This tutorial's target is the ribosomal silencing factor RsfS from an alphaproteobacterium, and its binder is an antibody Fv.

Target sequence: MIDVVLDSLDDAKAENTVAIDITGKSSLSDHMVVTSGRSHRHVGAVADQLMRALKDEGYGSPRVEGLPHCDWVLVDGGDVIVHIFRPEVREFYNIEKMWQAEFSDNPN

Starting Fv, the first parent, VH then VL, each chain numbered sequentially: VH: EVQLQQSGAELVKPGASVKISCKASGYISIYDDINWVKQSRGKSLEWIGYIVLGNGNTNYNQRFKGKATLTVDKSSSTAYIQLNSLTSEDSAVYYCARAEGGTPFVMKYWGQGTSVTVSS VL: DIVMTQTTSSLSASLGDRVTISCRASQDIEKFLNWYQQKPDGTVKLLLYYTSTLHSGVPSRFSGSGSGTDYSLTISNLEPEDIATYYCQQGFSIYLTFGGGTKLEIK

Structure prediction before any mutation:
């Protein structure tokens, strides 16, 4: 799943994509992916392309939040959770830091 | 369904501090945030800041830096605002309000408000 | 800060009327505009977000429109429960701001 997600985001020209291994930190997902679109319209296009890519690869239809306004779209594919932000919203919430903390500072 | 329950009214003296709680119940995501809003008598709503439930990350209205401190206790799903060095200008109703991930800056659910009165 | 202006601070209307409440931003906010209702008892509820999206459980007689700097809330077929103060709020900036409010009274 993660490879399909990353390929789709690259094809859609999503910006500053970060993939975080959250295995063992979340009971539901193994990876969190955080990326940006240049505008709310681009965020929407990235999300639409990702949903189609997951369906075409046989993963079914993911659960999606944040449409049609596209300030922050969540695409929940189960094993991979994808967050697609407008850039200023991404910096504000800084959610990728939630999972990137060093293990020595935040032992499980 | 989320309910937000705030702690009761406070009557305090100038120079004191007060801490207001906002307990969330129902389904809560680590991607959600709790906003705090001030309303002085007869005045508009004024945004104080927010705290992200999953990481404790905060952002403050510049007017409230040094006045307000936002914290969260994840184990009890409770957010707090501490107001320091109280003056009569801090007398107001204080609301907490929840925004959901995917719809940031949209305060979908509101607490009932907590009245703070600062009197000499 | 993005200044939000509601030039009408108070208005009166009759039951069954259609009213429009205006909100203006000091800059383009790209439709990131929300509306809240505050009842006389202090209870606050979200009505609409992103200009025109109705929040769950809000009656369809509430509607919103606008773009750029100019936004409005329309209430059709006024009911007694609509006695409240209505606030706009921008969510375009990371520093959120509210309008001054418009108090609606039913005569």
């Amino acid at each position: 799943m993660i490879d399909v997600v990353l390929d789709s985001l690259d094809d859609a020209k999503a910006e500053n994509t970060v993939a975080i291994d959250i295995t063992g930190k979340s009971s539901l997902s193994d990876h969190m992916v955080v990326t940006s679109g240049r505008s709310h319209r681009h965020v929407g296009a990235v999300a639409d392309q990702l949903m189609r890519a997951l369906k075409d690869e046989g993963y079914g239809s993911p659960r999606v939040e944040g449409l049609p306004h596209c300030d922050w779209v969540l695409v929940d594919g189960g094993d991979v959770i994808v967050h697609i932000f407008r850039p200023e919203v991404r910096e504000f919430y800084n959610i990728e830091k939630m999972w990137q903390a060093e293990f020595s500072d935040n032992p499980n | 369904e989320v309910q937000l329950q705030q702690s009761g009214a406070e009557l305090v003296k100038p120079g004191a501090s007060v801490k207001i709680s906002c307990k969330a119940s129902g389904y809560i995501s680590i991607y959600d945030d709790i906003n705090w809003v001030k309303q002085s008598r007869g005045k508009s709503l004024e945004w104080i800041g927010y705290i992200v439930l999953g990481n404790g990350n905060t952002n403050y209205n510049q007017r409230f830096k040094g006045k307000a401190t936002l914290t969260v206790d994840k184990s009890s799903s409770t957010a707090y605002i501490q107001l320091n060095s109280l003056t009569s200008e801090d007398s107001a109703v204080y609301y907490c309000a929840r925004a959901e991930g995917g719809t940031p800056f949209v305060m979908k659910y509101w607490g009932q408000g907590t009245s703070v009165t600062v009197s000499s | 800060d993005i200044v939000m202006t509601q030039t009408t601070s108070s208005l009166s209307a009759s039951l069954g009327d259609r009213v429009t409440i205006s909100c203006r931003a000091s800059q383009d906010i790209e439709k990131f505009l929300n509306w809240y209702q505050q009842k006389p008892d202090g209870t606050v509820k979200l009505l609409l977000y992103y200009t025109s999206t109705l929040h769950s459980g809000v009656p369809s007689r509430f509607s919103g429109s606008g773009s750029g700097t100019d936004y409005s809330l329309t209430i059709s077929n006024l009911e007694p429960e609509d006695i409240a103060t209505y606030y706009c709020q921008q969510g375009f900036s990371i520093y959120l701001t509210f309008g001054g409010g418009t108090k609606l009274e039913i005569k």

All effects on binding described here, like the structures themselves, come from a structure prediction model; none was measured in a laboratory.

Trial 1 paired two VH mutations, p.Tyr31His in CDR-H1 and p.Pro104Met in CDR-H3. In the parent, Tyr31 packed against the target's Trp72, His83 and Ile95, while Pro104 lay against its Asp71, Trp72 and Tyr93. Predicted binding was much weaker, so the parent stayed. The model could not place the variant with confidence, so its contacts cannot be read. One possible reason is that the smaller, more polar histidine suits the largely apolar surroundings of position 31 less well, but the trial cannot separate the two mutations.

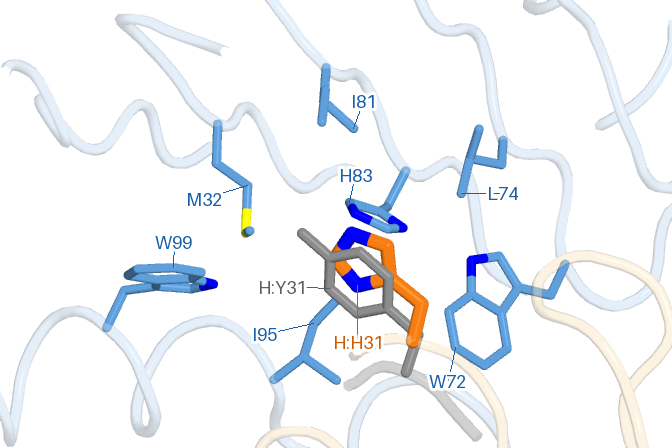
VH p.Tyr31His near target residues Trp72, His83, Ile95 and Trp99, with the old side chain in gray, the new one in orange and the target in blue. In every panel, a dashed line is a polar contact in that particular model; only those that persist from model to model count as bonds in the text.

Trial 2 combined VH p.Gly54Leu in CDR-H2 with VH p.Gly102Ala in CDR-H3. Both glycines made only marginal contact, Gly54 with the target's Met98 and Gly102 with its Gly66 and Trp72. The predicted effect was negative, and the parent was kept. No reliable placement of the new side chains emerged, so the contacts do not explain the result. Added bulk at either glycine may have been hard to accommodate.

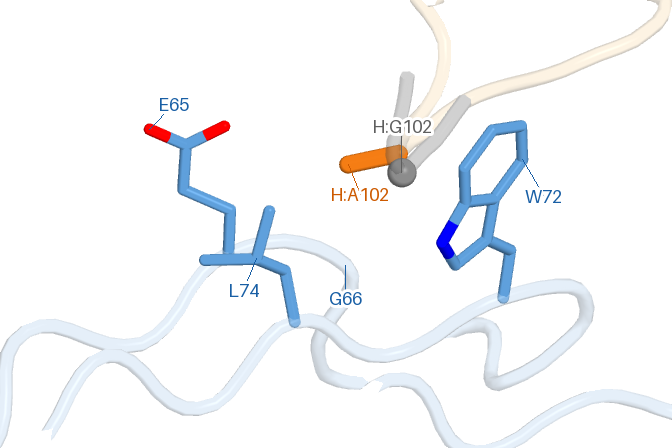
VH p.Gly102Ala beside target residues Glu65, Gly66, Trp72 and Leu74.

Trial 3 joined VH p.Asp33Phe in CDR-H1 to VL p.Thr53Ser in CDR-L2. Asp33 had hydrogen-bonded to and packed on the target's Tyr93; Thr53 had hydrogen-bonded to its His69. The modelled interface deteriorated sharply, leaving the parent in place. With the new pose uncertain, only the loss can be reported. Serine can still hydrogen-bond, so the large ring at position 33 is the likelier suspect, though this is unproven.

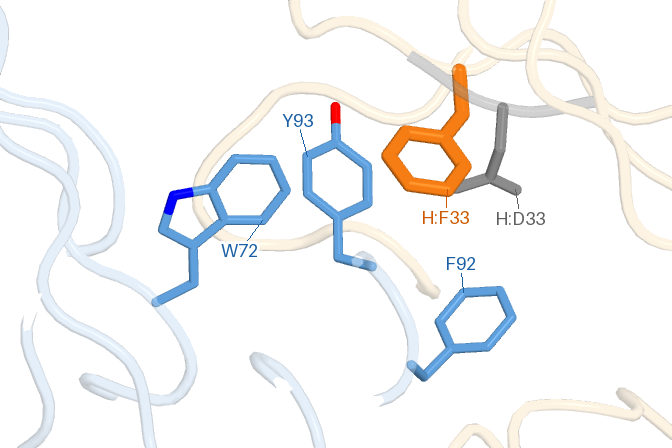
VH p.Asp33Phe shown with target residues Trp72, Phe92 and Tyr93.

Trial 4 tested VH p.Asn55Ser in CDR-H2 together with VL p.Phe32Tyr in CDR-L1. Asn55 packed on the target's Met98, and Phe32 on its Asp71 and Arg86. Predicted binding was about the same, and the parent was not replaced. Ser55 and Tyr32 kept those packing contacts, and the unchanged VL Thr53 also packed on His69. Both swaps preserved the general character of the side chain, small and polar or aromatic, which probably explains the neutral result.

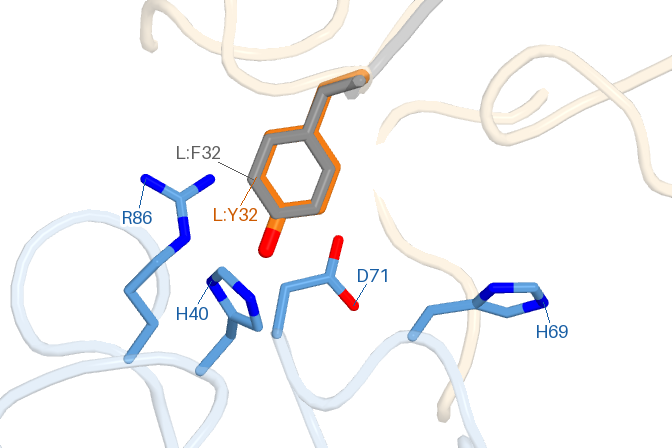
VL p.Phe32Tyr with target residues His40, His69, Asp71 and Arg86.

Trial 5 brought together VH p.Tyr31Phe in CDR-H1 and VH p.Gly102Ala in CDR-H3. Tyr31 still covered the target's Trp72, His83 and Ile95, and Gly102 only grazed Gly66 and Trp72. Predicted binding was weaker, so the parent carried on. The variant's pose was again too uncertain to interpret. Phenylalanine keeps the ring but lacks the hydroxyl, while alanine adds a methyl group; either change could have contributed.

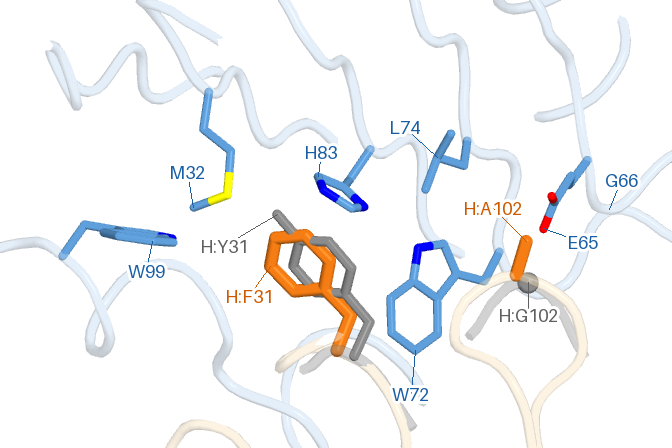
VH p.Tyr31Phe and p.Gly102Ala near target residues Glu65, Gly66, Trp72, His83 and Trp99.

Trial 6 changed two neighbors in CDR-H3, VH p.Gly102Pro and VH p.Thr103Tyr. Gly102 had slight contact with the target's Gly66 and Trp72, and Thr103 had no steady contact at all. The modelled interface improved, and this variant became the parent. Pro102 packed on Glu65. Tyr103 packed on Glu65, Gly66 and His69, and hydrogen-bonded to Glu65 and to the backbone of Gly66. Some packing by VH Ile30, Tyr50 and Pro104 was lost, while VH Tyr31 gained a hydrogen bond to Trp99. A large side chain that can both pack and hydrogen-bond plausibly helped, but the pair was not separated.

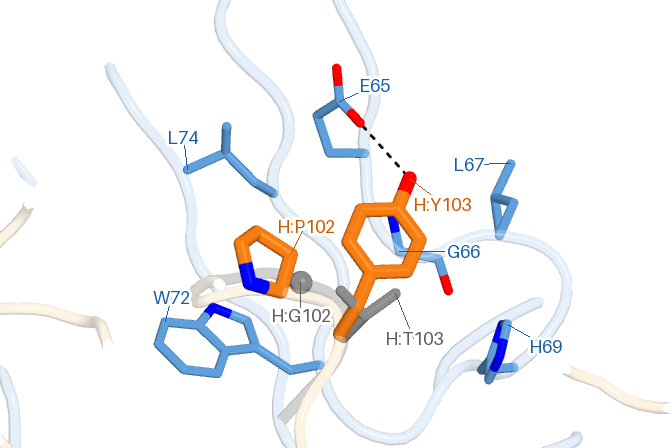
VH p.Gly102Pro and p.Thr103Tyr beside target residues Glu65, Gly66, Leu67, His69 and Trp72.

Trial 7 moved to CDR-L3 with VL p.Phe92Tyr and VL p.Ile94Pro. Phe92 had only brushed the target's Arg86, whereas Ile94 packed on its Glu88 and Phe92. The predicted effect was neutral, and the parent remained. Tyr92 made a hydrogen bond to Arg86 through its own backbone, and Pro94 kept Phe92 but not Glu88. Elsewhere, VH Pro104 gained packing on Asp71 and Val89, while VH Asn57 lost a hydrogen bond to the backbone of Phe92. These gains and losses may have roughly balanced.

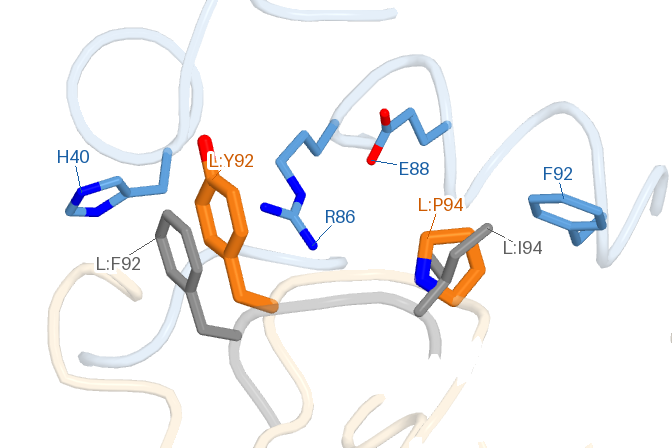
VL p.Phe92Tyr and p.Ile94Pro with target residues His40, Arg86, Glu88 and Phe92.

Trial 8 paired VH p.Asp33Tyr in CDR-H1 with VL p.Ile94Asn in CDR-L3. Asp33 was hydrogen-bonded to and packed on the target's Tyr93, and Ile94 packed on Glu88 and Phe92. Predicted binding was much weaker, and the parent was retained. The new contacts could not be resolved. Tyrosine is far bulkier than aspartate, and asparagine is more polar than isoleucine; the blame cannot be divided between them.

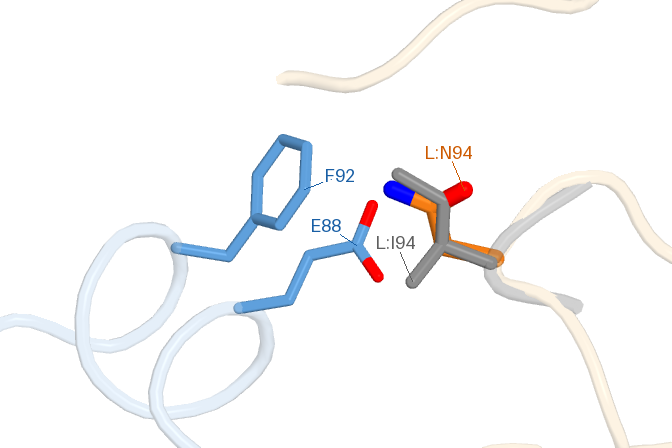
VL p.Ile94Asn laid onto the earlier design's pose, near target residues Glu88 and Phe92.

Trial 9 made a single change in CDR-H1, VH p.Tyr31Gly. Tyr31 now packed on the target's Trp72, Ile95 and Met98 and hydrogen-bonded to Trp99. The modelled interface deteriorated, so the mutation was not carried forward. Gly31 had little more than glancing contact with Trp72 and Tyr93. Because glycine has no side chain to fill the space, the lost contacts probably account for the result.

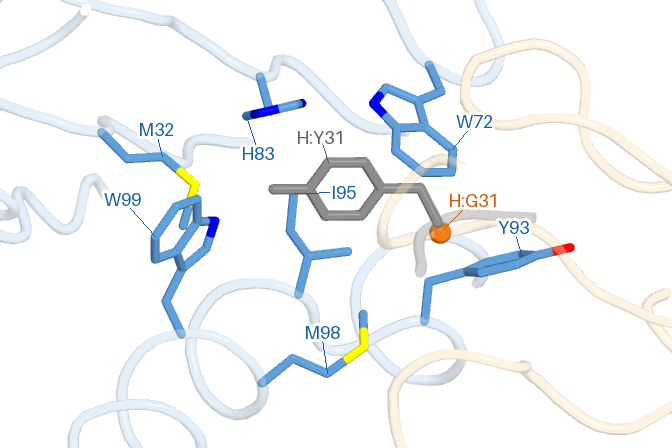
VH p.Tyr31Gly among target residues Trp72, Tyr93, Ile95, Met98 and Trp99.

Trial 10 combined VH p.Gly54Leu in CDR-H2 with VL p.Tyr50Asn in CDR-L2. Gly54 was marginal to the target's Met98, while Tyr50 packed on Pro68 and His69. The predicted effect was negative, and the parent stood. Leu54 did gain packing on Ile95 and Met98, but VH Ile30 and Asn55 lost theirs on Met98, and VH Tyr31 lost its hydrogen bond to Trp99. Asn50 kept only His69. The smaller asparagine covers less apolar surface, and the leucine may simply have displaced its neighbors.

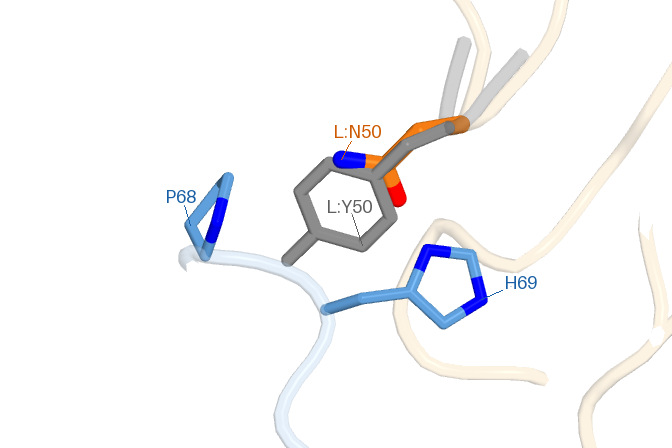
VL p.Tyr50Asn with target residues Pro68 and His69.

Trial 11 coupled VH p.Tyr50Phe in CDR-H2 with VL p.Phe32His in CDR-L1. Tyr50 was only lightly in contact with the target's Phe92 and Tyr93; Phe32 packed on His40 and His69. Predicted binding was much stronger, and the variant became the new parent. Phe50 now packed on Phe92, and His32 kept both histidine contacts while adding a hydrogen bond to the backbone of His69. An apolar ring facing Phe92 and a polar ring near His69 both look suitable, but their shares of the gain are unknown.

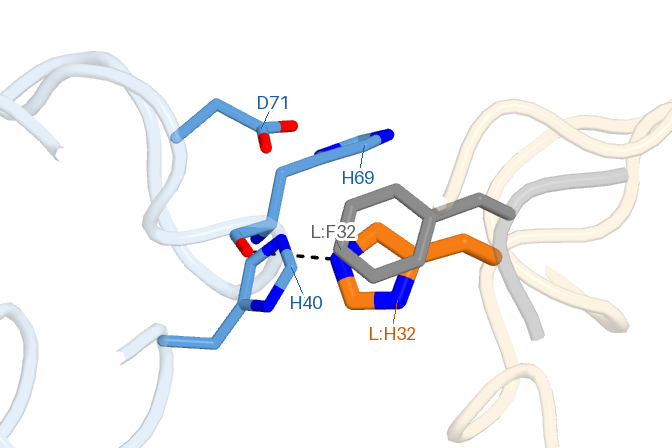
VL p.Phe32His near target residues His40, His69 and Asp71.

Trial 12 tested VL p.Phe92Tyr alone, in CDR-L3, where Phe92 packed on the target's His40. Predicted binding was essentially unchanged, so the parent was kept. Tyr92 held the same contact, and VH Tyr103 regained packing on Glu65. Since the aromatic ring was preserved, the added hydroxyl apparently mattered little.

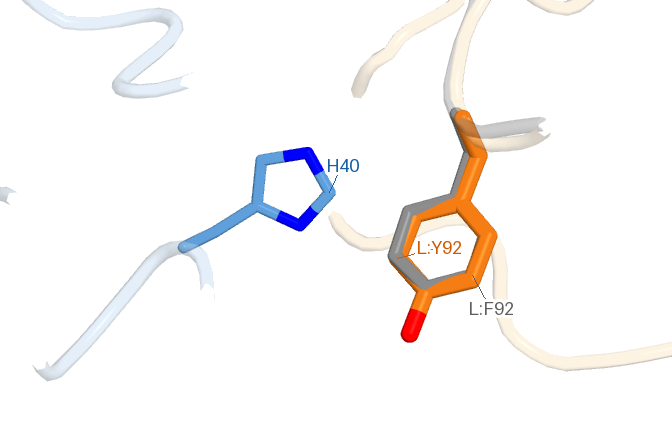
VL p.Phe92Tyr beside target residue His40.

Trial 13 returned to CDR-H1 with VH p.Asp33Leu alone. Asp33 had a hydrogen bond to the target's Tyr93. The modelled interface improved, and this mutation was carried into the parent. Leu33 packed on Phe92 and Tyr93, and VH Phe105 also gained packing on Phe92. In exchange, VH Asn59 and VL Ile94 lost packing on Phe92, and VH Tyr103 exchanged its hydrogen bond to Glu65 for one to the backbone of Leu67. An apolar side chain probably suits these two aromatic residues better than a charged one.

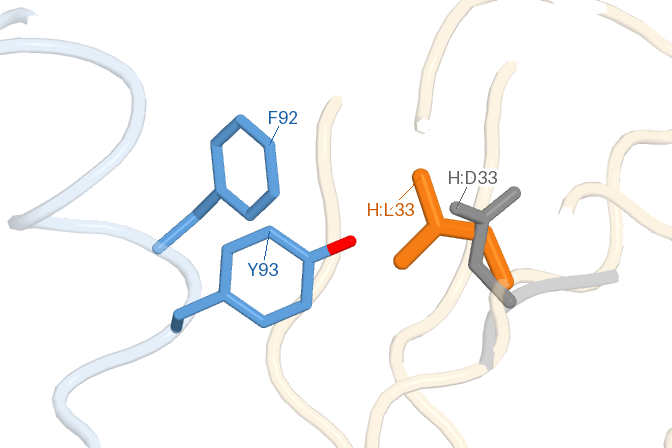
VH p.Asp33Leu with target residues Phe92 and Tyr93.

Trial 14 paired VH p.Tyr103Gly in CDR-H3 with VL p.Glu30Lys in CDR-L1. Tyr103 packed on the target's Gly66 and His69 and hydrogen-bonded to the backbone of Gly66 and Leu67; Glu30 formed a salt bridge with Arg41. Predicted binding was much weaker, and the parent was left unaltered. The variant had no dependable pose. Glycine removes a large side chain, and lysine sets a positive charge near Arg41, so each change could plausibly do harm.

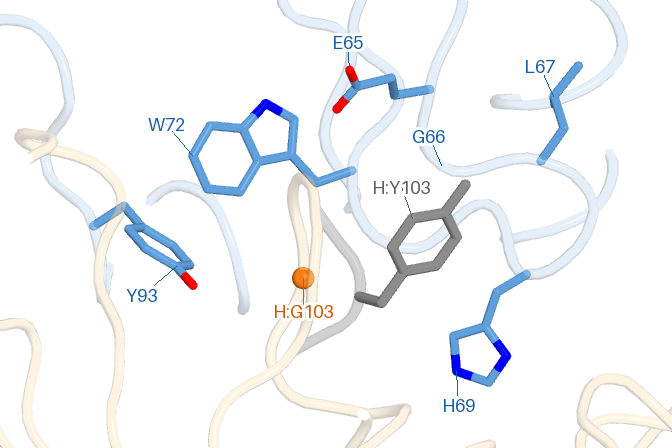
VH p.Tyr103Gly near target residues Glu65, Gly66, Leu67, His69 and Trp72.

Trial 15 examined VL p.Ile94Glu by itself in CDR-L3, where Ile94 packed on the target's Glu88. The predicted effect was close to neutral, so the parent did not change. Glu94 still packed on Glu88, although VL Phe92 lost its backbone's hydrogen bond to Arg86. Two like charges side by side would not be expected to help, yet the model showed no clear penalty, and the contacts do not say why.

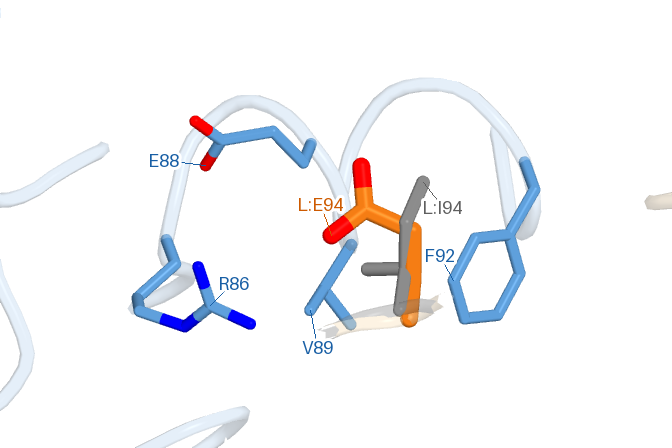
VL p.Ile94Glu with target residues Arg86, Glu88, Val89 and Phe92.

Trial 16 altered adjacent CDR-H1 positions, VH p.Ile30Lys and VH p.Tyr31Leu. Ile30 packed on the target's Met98. Tyr31 packed on Trp72, Ile95 and Met98, hydrogen-bonded to Trp99, and made a backbone hydrogen bond to Tyr93. Predicted binding was about the same, and the parent continued. Lys30 kept Met98 and added a salt bridge with Glu102. Leu31 kept the packing and the backbone bond, added packing on Tyr93, and lost the bond to Trp99. The new salt bridge may have offset that loss.

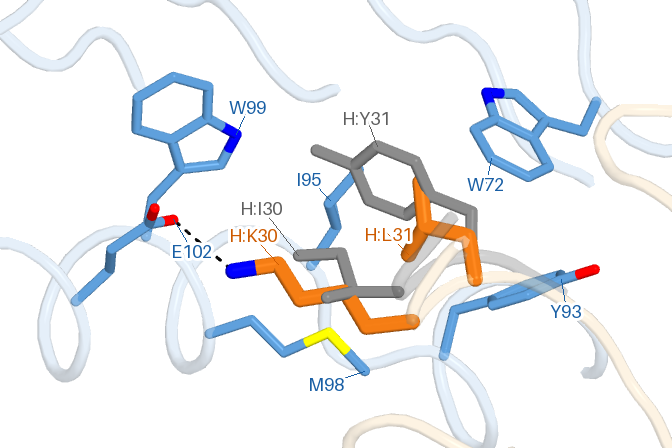
VH p.Ile30Lys and p.Tyr31Leu among target residues Trp72, Tyr93, Ile95, Met98, Trp99 and Glu102.

Trial 17 joined VH p.Tyr31Ile in CDR-H1 to VH p.Phe105Arg in CDR-H3. Tyr31 had the contacts just described, and Phe105 packed on the target's Asp71, Val89 and Phe92. The modelled interface deteriorated severely, and the parent was preserved. Ile31 kept only Trp72 and Ile95. Arg105 gained a salt bridge with Asp71 but lost Val89 and Phe92, and VH Leu33 and Val52 also lost packing on Phe92. One new charge pair probably could not replace so much apolar contact, though the two mutations remain entangled.

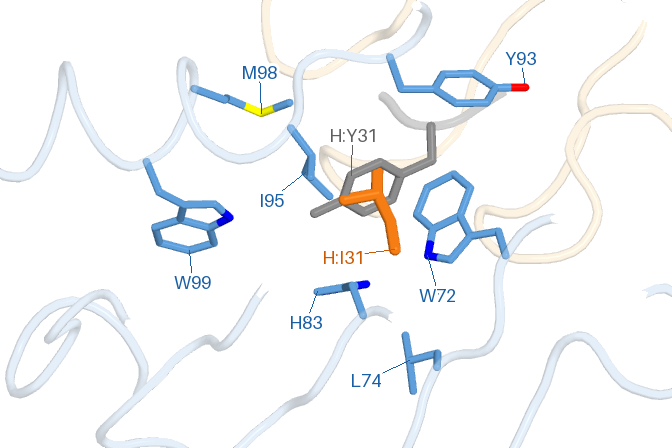
VH p.Tyr31Ile near target residues Trp72, Tyr93, Ile95, Met98 and Trp99.

Trial 18 set VH p.Ile30Lys in CDR-H1 beside VL p.Tyr50Asp in CDR-L2. Ile30 packed on the target's Met98, and Tyr50 on Pro68 and His69. Predicted binding was weaker, so the parent held. Lys30 kept Met98, this time without a salt bridge. Asp50 hydrogen-bonded to and packed on His69 but lost Pro68, and the hydrogen bonds from VH Tyr31 to Trp99 and from VL His32 to the backbone of His69 disappeared. A small charged side chain probably covers Pro68 less well than tyrosine.

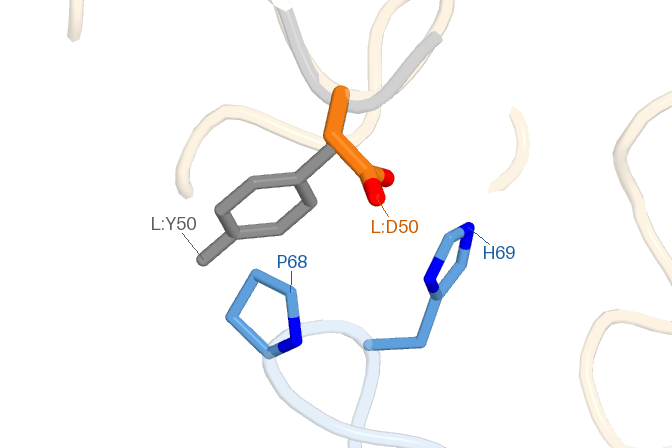
VL p.Tyr50Asp with target residues Pro68 and His69.

The overall best was therefore the parent set in trial 13, which carries VH p.Asp33Leu, p.Tyr50Phe, p.Gly102Pro and p.Thr103Tyr, and VL p.Phe32His. Its predicted binding is much stronger than that of the starting Fv.

Best design, VH then VL: VH: EVQLQQSGAELVKPGASVKISCKASGYISIYDLINWVKQSRGKSLEWIGFIVLGNGNTNYNQRFKGKATLTVDKSSSTAYIQLNSLTSEDSAVYYCARAEGPYPFVMKYWGQGTSVTVSS VL: DIVMTQTTSSLSASLGDRVTISCRASQDIEKHLNWYQQKPDGTVKLLLYYTSTLHSGVPSRFSGSGSGTDYSLTISNLEPEDIATYYCQQGFSIYLTFGGGTKLEIK

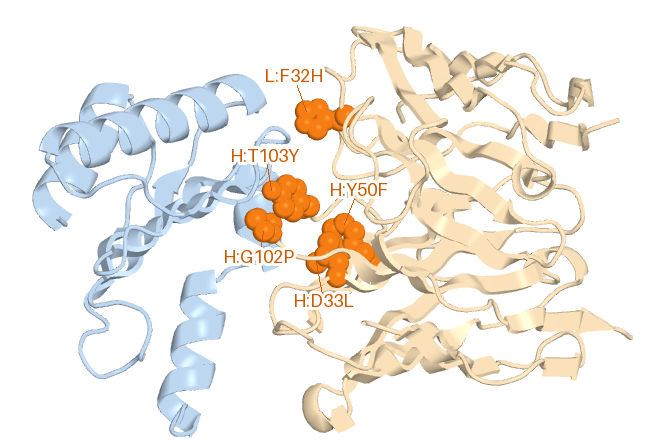
The whole final complex, with the target in pale blue, the binder in pale orange and the side chains that differ from the start as orange spheres.

Taken together, the predictions favor a binder that presents apolar and aromatic side chains to the target's Trp72, Phe92, Tyr93, Ile95 and Met98. At VH 33, leucine was favored on its own, while phenylalanine and tyrosine each failed in a pair, so a mid-sized apolar residue looks best. VH 31 needs a substantial side chain: glycine alone was worse, and leucine was tolerated beside Lys30. Phenylalanine at VH 50 and VH 105 fits the surface around Phe92, though neither position was tested alone.

Around Gly66, Leu67 and His69, the predictions favor tyrosine at VH 103, next to proline at VH 102, and histidine at VL 32, all with support only from paired changes. Tyrosine at VL 50 also seems worth keeping, since both smaller polar replacements came in weaker pairs. VL 92 accepts either phenylalanine or tyrosine, and VL 94 is fairly permissive, although asparagine appeared in a failed pair. Glutamate at VL 30 matches the positive charge of Arg41.

What the predictions advise against is stripping away large contact side chains, trading broad apolar packing for a single charge, or adding bulk at VH 54, where leucine twice appeared in weaker pairs.